# Nanobody replacements against an HK97 gp10 family phage protein

The target was an HK97 gp10 family phage protein from Oceanobacillus.

Target sequence: MSGFKVTVEGLDKVMNDFSGRGRRAQDRADKVTETYTRKMAIEASGNAPVKTGDLRADIAASPKRLGKASWQYGSTLDYAGIQEFTHRSKKGFIRKSIWDNEADYQRAIKREVAD

Starting nanobody, numbered sequentially along the chain: DVQLVESGGGLVQAGGSLRVSCAASGRTSSVYTMGWFRQAPGKEREFVAAIRLIIIYIYYADSVKGRFTISRDSAKNTVYLQMNSLKPEDTAVYYCAAAVNKYWDLDTTTEGYLYWGQGTQVTVSS

Modelled complex:
Amino acid sequence: MSGFKVTVEGLDKVMNDFSGRGRRAQDRADKVTETYTRKMAIEASGNAPVKTGDLRADIAASPKRLGKASWQYGSTLDYAGIQEFTHRSKKGFIRKSIWDNEADYQRAIKREVAD
Amino acid sequence: DVQLVESGGGLVQAGGSLRVSCAASGRTSSVYTMGWFRQAPGKEREFVAAIRLIIIYIYYADSVKGRFTISRDSAKNTVYLQMNSLKPEDTAVYYCAAAVNKYWDLDTTTEGYLYWGQGTQVTVSS
Repeated sequence: MSGFKVTVEGLDKVMNDFSGRGRRAQDRADKVTETYTRKMAIEASGNAPVKTGDLRADIAASPKRLGKASWQYGSTLDYAGIQEFTHRSKKGFIRKSIWDNEADYQRAIKREVAD
Repeated sequence: DVQLVESGGGLVQAGGSLRVSCAASGRTSSVYTMGWFRQAPGKEREFVAAIRLIIIYIYYADSVKGRFTISRDSAKNTVYLQMNSLKPEDTAVYYCAAAVNKYWDLDTTTEGYLYWGQGTQVTVSS
């Protein structure tokens, strides 16, 4: 099991909603998605097991744009997925950042694509 | 309520490929995660793969990693499982499942999924 990556695309349940928007709305959606991706990466880094300093640093540096309003964070380290799903006390350190932010992100992204 | 219908099962030779699909209908906006499970004769239902649908992450069972790919078409409310390099031990009924529960620590257990399809048979011959 290698790495664990999260893709942030708040409108992905209805693909055509985003494509029907003007360029300014798409740019605002991109900025909100970047903001939340970076926020979640910082939180996930802080939640990660302390003994794995390489993991925390990798997550903190991970935010990456895949496309407009589509961003990614996580880790490429071989043991990241194992720690995420099986760590005795710290499992779910990336997923917790999703749980803590997903509703707020959805609200923000919907607001930015509204007319 | 969410209805799930699997399709695409069949007979395939070892080393071959097959794609199964799960079409979701009903209150699909309440679904946080879609998963695939499988059950071979005489065995318990086991986790295969899951995809979270809003902020996307994907997770695979170790036995299928590198060979199976889960994906979705949000416009069609459909989740796919592409199965490559199939082995006889992949023979099972494959079930699609949907979770409405936000709790992420249940993604790989049957208890985390409220809605289930009827299953589609995949048979891999040697």

All structures and binding effects described here were computed, and none was measured.

## Variant 1: I55L and D105F

With I55L and D105F, the nanobody was a far poorer predicted binder than its parent, the starting design. In CDR2, I55 had packed against target V8, M40, I98, E102 and Y105 and made a backbone hydrogen bond to E102, while D105 in CDR3 only grazed target R95. The variant had no reliable pose. Leucine branches differently and may have fitted this mostly hydrophobic site badly, though F105 could also have been responsible.

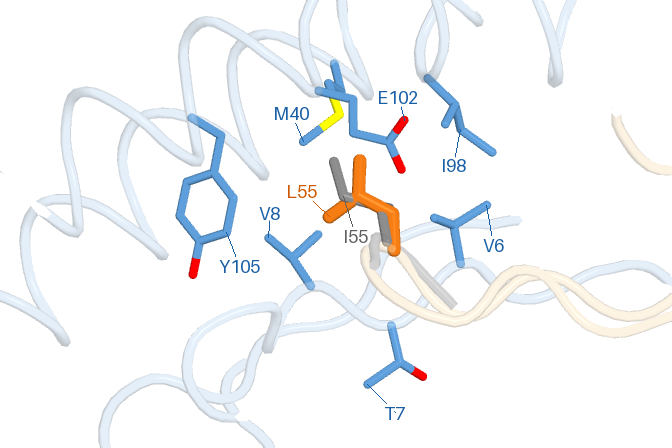
I55L near target V8, M40, I98 and E102, with the old side chain gray, the new one orange and target residues blue. Throughout, dashed lines are the polar contacts of just the one model drawn; the text follows the consensus of the predictions, so the two can differ.

## Variant 2: Y57S and Y59F

The CDR2 replacements Y57S and Y59F came out behind in the prediction. Y57 had lain against target F4, V6, R95 and I98, and Y59 against target F85. No dependable pose emerged, but losing an entire ring at 57 seemed a likelier cause than losing a hydroxyl at 59.

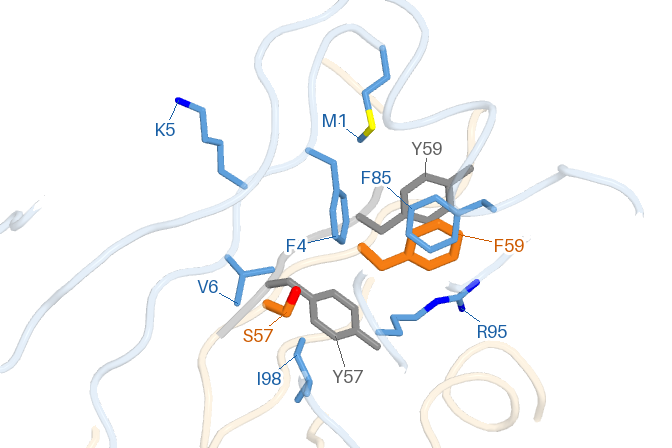
Y57S and Y59F near target F4, V6, F85 and R95.

## Variant 3: I54V and Y57W

Pairing I54V with Y57W gave a much poorer predicted binder. Valine shortened a CDR2 side chain that had touched target E102 and Q106, while tryptophan enlarged the ring beside target F4 and V6. The variant's placement was too uncertain to blame either change.

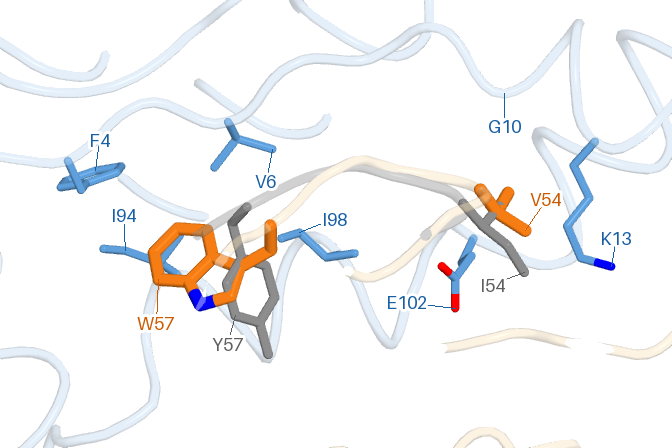
Y57W and I54V near target F4, V6, I98 and E102.

## Variant 4: I54K and Y57R

I54K with Y57R fell far behind in the prediction and yielded no trustworthy pose. Lysine might have suited target E102, which I54 had contacted. Arginine, however, put a positive charge where Y57 had met hydrophobic residues and target R95, a plausible mismatch.

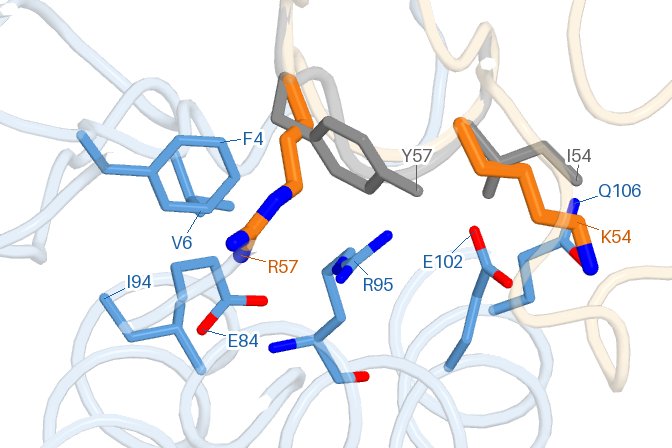
Y57R and I54K, overlaid on the parent's pose, near target F4, V6, R95 and E102.

## Variant 5: V31L and I55T

The variant carrying V31L and I55T was a far poorer predicted binder. V31 in CDR1 had only brushed target K13, whereas I55 had been extensively packed. The new contacts could not be determined, but a smaller, polar threonine may have served target V8, M40 and I98 poorly.

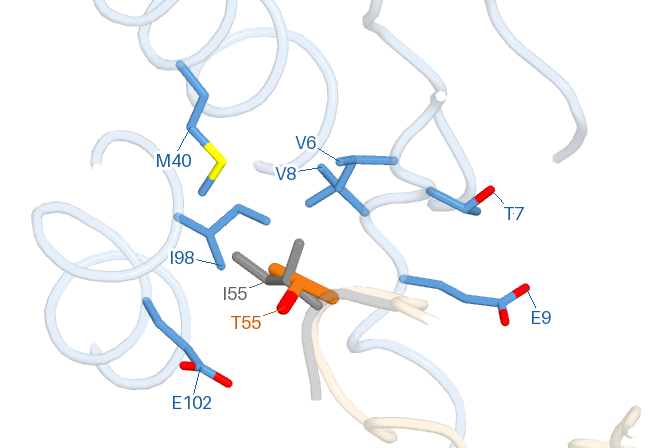
I55T near target V8, M40, I98 and E102.

## Variant 6: I54R and Y103K

I54R and Y103K together came out ahead in the prediction. R54 retained packing on target E102 but not Q106, and K103 in CDR3 gave up the tyrosine's contact with target W99. Elsewhere, binder Y32 reached W99, binder W104 gained target K91, and binder R52 lost target I98. Arginine's charge may have suited the acidic E102, although no salt bridge appeared at 54 and neither replacement was isolated. This variant became the parent.

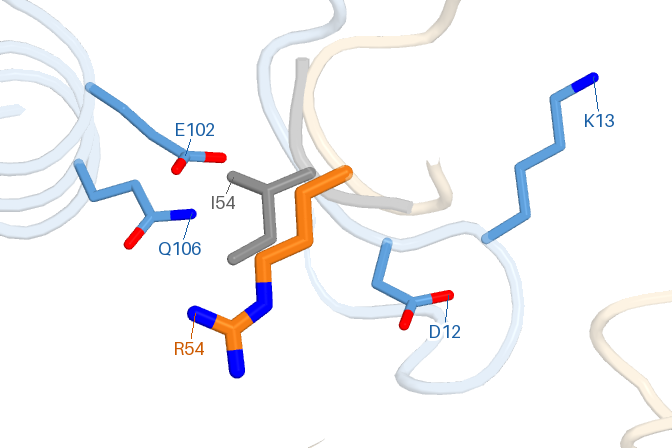
I54R near target D12, K13, E102 and Q106.

## Variant 7: Y32F and I55L

Combining Y32F and I55L made a much poorer predicted binder, with no reliable pose. Y32 in CDR1 had rested on target W99, and I55 on target V8, M40, I98 and E102. A second setback involving leucine suggested that shape mattered at 55, though the lost hydroxyl at 32 could have contributed.

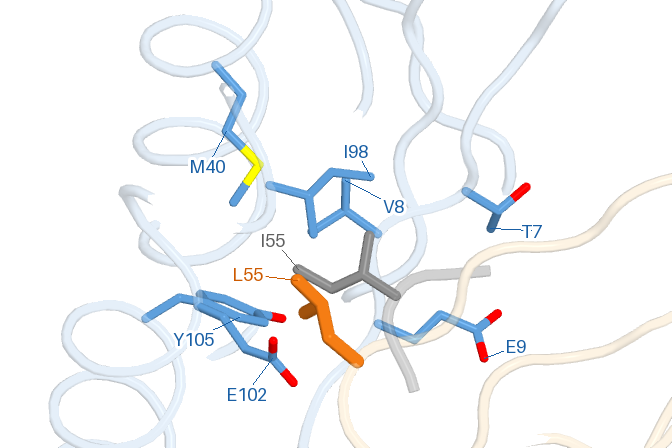
I55L near target V8, M40, I98 and E102.

## Variant 8: Y57W and D107E

Y57W with D107E produced a better predicted binder. W57 kept target F4, V6 and R95 and exchanged I98 for F85, while the longer E107 in CDR3 preserved the salt bridge to R95. Binder W104 traded target K91 for K96. The broader ring may have bridged the two target phenylalanines well, but Y57W had fared badly alongside I54V on the earlier parent, so any benefit appeared to depend on context. Both replacements were carried into the new parent.

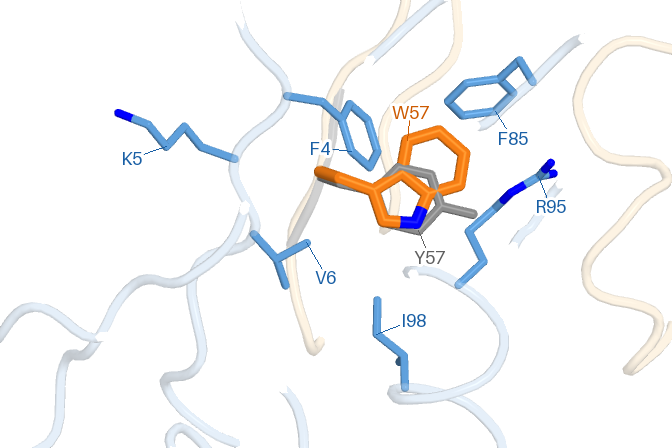
Y57W near target F4, V6, F85 and R95.

## Variant 9: W57V and K102D

W57V and K102D left the design far behind in the prediction. V57 still touched target F4 and V6 but no longer reached F85 or R95. In CDR3, D102 only skimmed target W99, against which lysine had packed. Binder R54 gained packing on target E102, but binder Y59, W104 and T108 lost target G81, K96 and F85, respectively. Shortening both side chains probably loosened the interface.

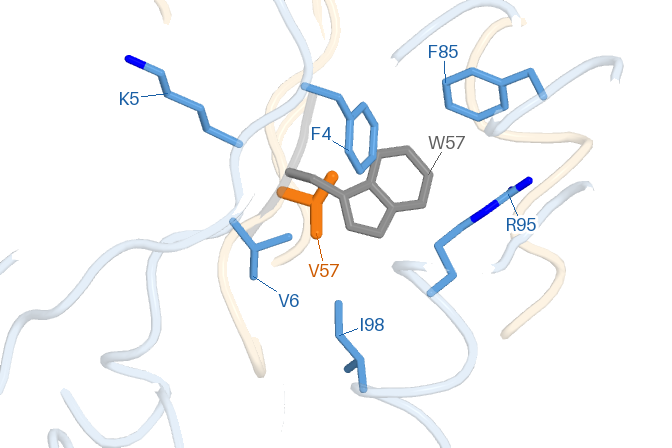
W57V near target F4, V6, F85 and R95.

## Variant 10: L53I and Y59F

L53I plus Y59F was about level with the parent in the prediction and was not kept. Neither residue at CDR2 position 53 made a lasting target contact, and F59 packed on target G81 and F85 as tyrosine had. The hydroxyl seemed dispensable, which pointed toward Y57S as the problem in variant 2.

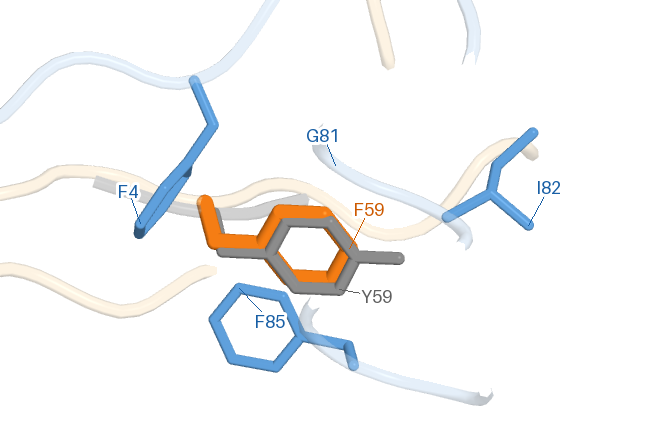
Y59F near target G81, I82 and F85.

## Variant 11: R52L and K102R

A far poorer predicted binder resulted from R52L and K102R. R52 in CDR2 had formed a salt bridge with target E102, which leucine cannot make, and binder K102 had packed on target W99. The lost charge pair was a plausible cause, but without a dependable pose the bulkier R102 could not be cleared.

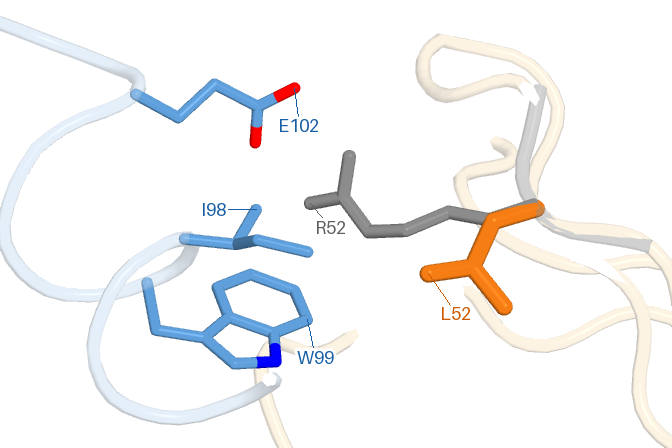
R52L, overlaid on the parent's pose, near target I98, W99 and E102.

## Variant 12: A99D and W104S

The CDR3 replacements A99D and W104S left predicted binding essentially unchanged, and the parent stayed. Binder position 99 had no sustained contact before or after. W104 had packed on target G92, R95, K96 and W99, with a backbone hydrogen bond to R95, whereas serine only grazed R95 and W99.

Other contacts may have compensated. Binder I55 regained its hydrogen bond to target E102, binder I56 met target E9, and binder K103 took over from K102 at target W99, although binder W57 lost target V6.

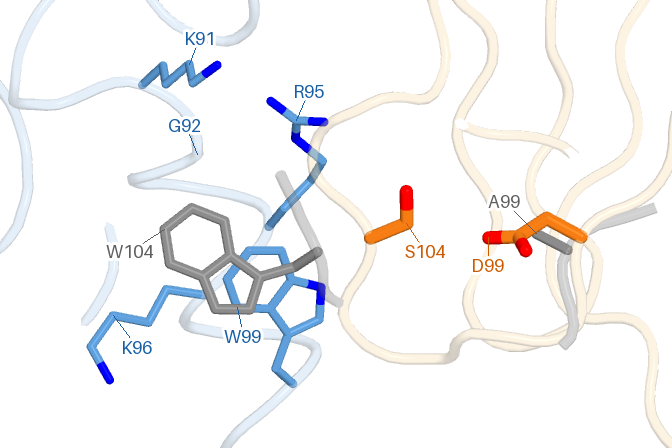
W104S and A99D near target G92, R95, K96 and W99.

## Variant 13: I58L and Y59N

I58L with Y59N came out far behind in the prediction, with no credible pose. I58 in CDR2 had made only slight contact with target F4, while Y59 had covered target G81 and F85. Since phenylalanine had been tolerated at 59, loss of the ring was the more likely explanation.

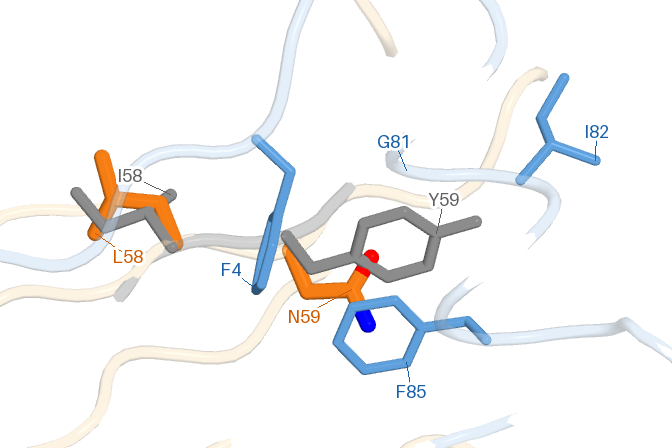
Y59N and I58L, overlaid on the parent's pose, near target F4, G81 and F85.

## Variant 14: R54V and W104S

R54V and W104S roughly tied with the parent in the prediction and were not retained. V54 packed on target E102, which arginine had only brushed in this parent, and S104 again surrendered most of the tryptophan's contacts. Binder I55 and K102 gained backbone hydrogen bonds to target E102 and W99, respectively. Packing on W99 passed from binder K102 to K103, and binder W57 lost target V6. Neither R54 nor W104 appeared indispensable.

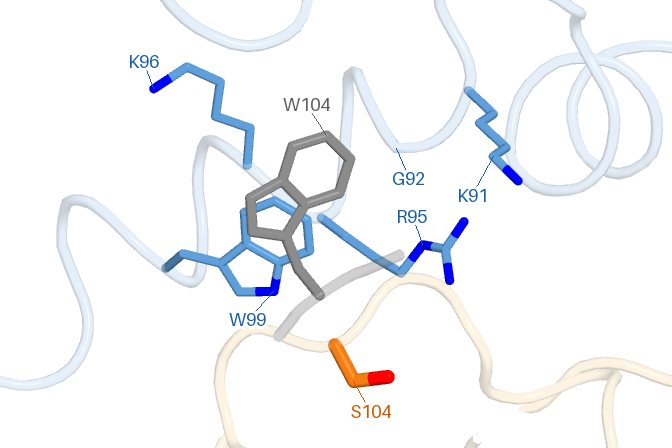
W104S near target G92, R95, K96 and W99.

## Variant 15: D105R and T108L

With D105R and T108L in CDR3, predicted binding scarcely moved, so the parent remained. R105 donated a hydrogen bond to the backbone of target K91, which aspartate had only skirted, and L108 packed on target F85 as threonine had. Any gain may have been offset as binder W57 lost target V6 and framework R72 lost its salt bridge to target D12.

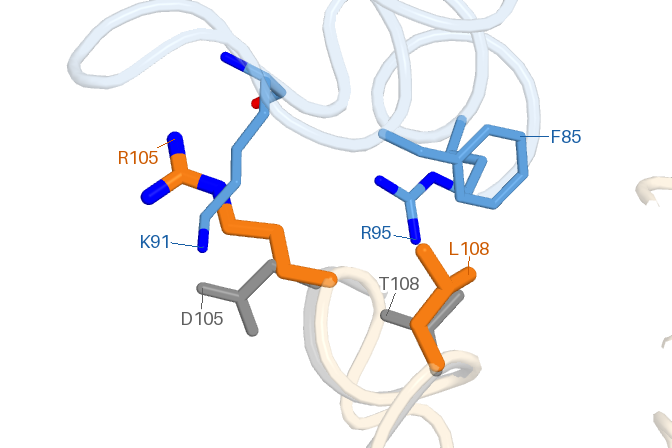
D105R and T108L near target F85, K91 and R95.

## Variant 16: I56N and L106Q

I56N and L106Q made a much poorer predicted binder whose pose was unresolved. I56 in CDR2 had shared a backbone hydrogen bond with target T7, and L106 in CDR3 had lightly touched target R95. Those contacts did not explain the result, since asparagine can make the same backbone bond. The polar side chains may have unsettled the loops.

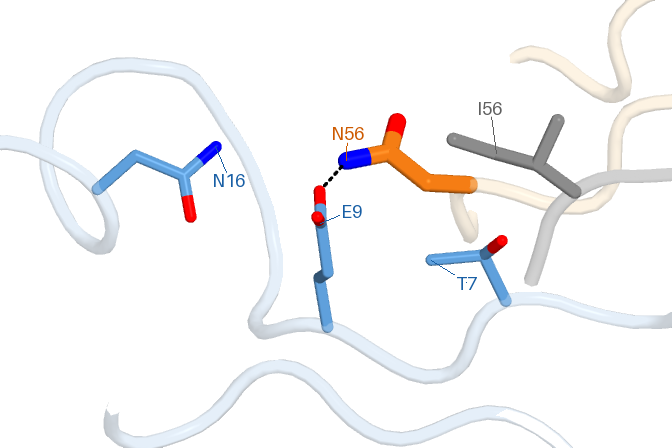
I56N near target T7, E9 and N16.

## The final design

Variant 8 was the best overall, carrying I54R, Y57W, Y103K and D107E. It was a far better predicted binder than the starting design, although confidence in its modelled interface was only moderate.

Final sequence: DVQLVESGGGLVQAGGSLRVSCAASGRTSSVYTMGWFRQAPGKEREFVAAIRLRIIWIYYADSVKGRFTISRDSAKNTVYLQMNSLKPEDTAVYYCAAAVNKKWDLETTTEGYLYWGQGTQVTVSS

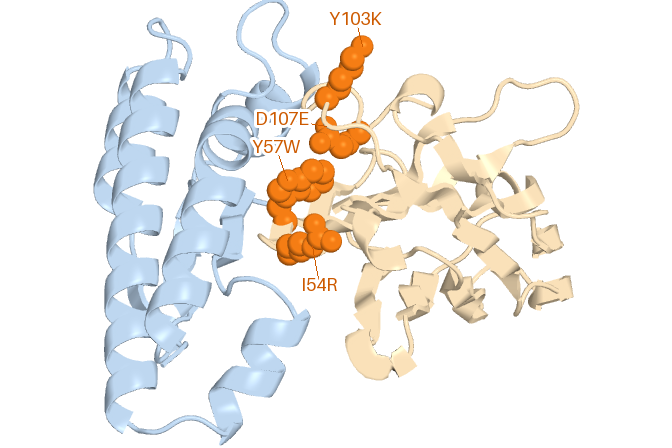
The final complex, with the target pale blue, the binder pale orange and side chains that differ from the start as orange spheres.

## What the target wants from a binder

The predictions favored a hydrophobic CDR2 spanning the target's N-terminal strand and nearby helices. This meant isoleucine at binder 55 against target V8, M40 and I98, a backbone bond from binder I56 to target T7, and aromatic rings at binder 57 and 59 around target F4, V6 and F85. The best design had tryptophan at 57, and either tyrosine or phenylalanine served at 59.

Around this core, the favored design paired binder R52 with target E102, binder E107 with target R95, and binder R72 with target D12. Binder Y32, K102 and W104 packed on target W99. Binder positions 53, 54, 99, 104 and 108 tolerated change in at least one setting, W104 despite its extensive contacts.

The predictions argued against leucine or threonine at binder 55, nonaromatic residues at 57 or 59, removing the charge at 52, and asparagine at 56. Because replacements always came in pairs, each of these preferences remained an inference.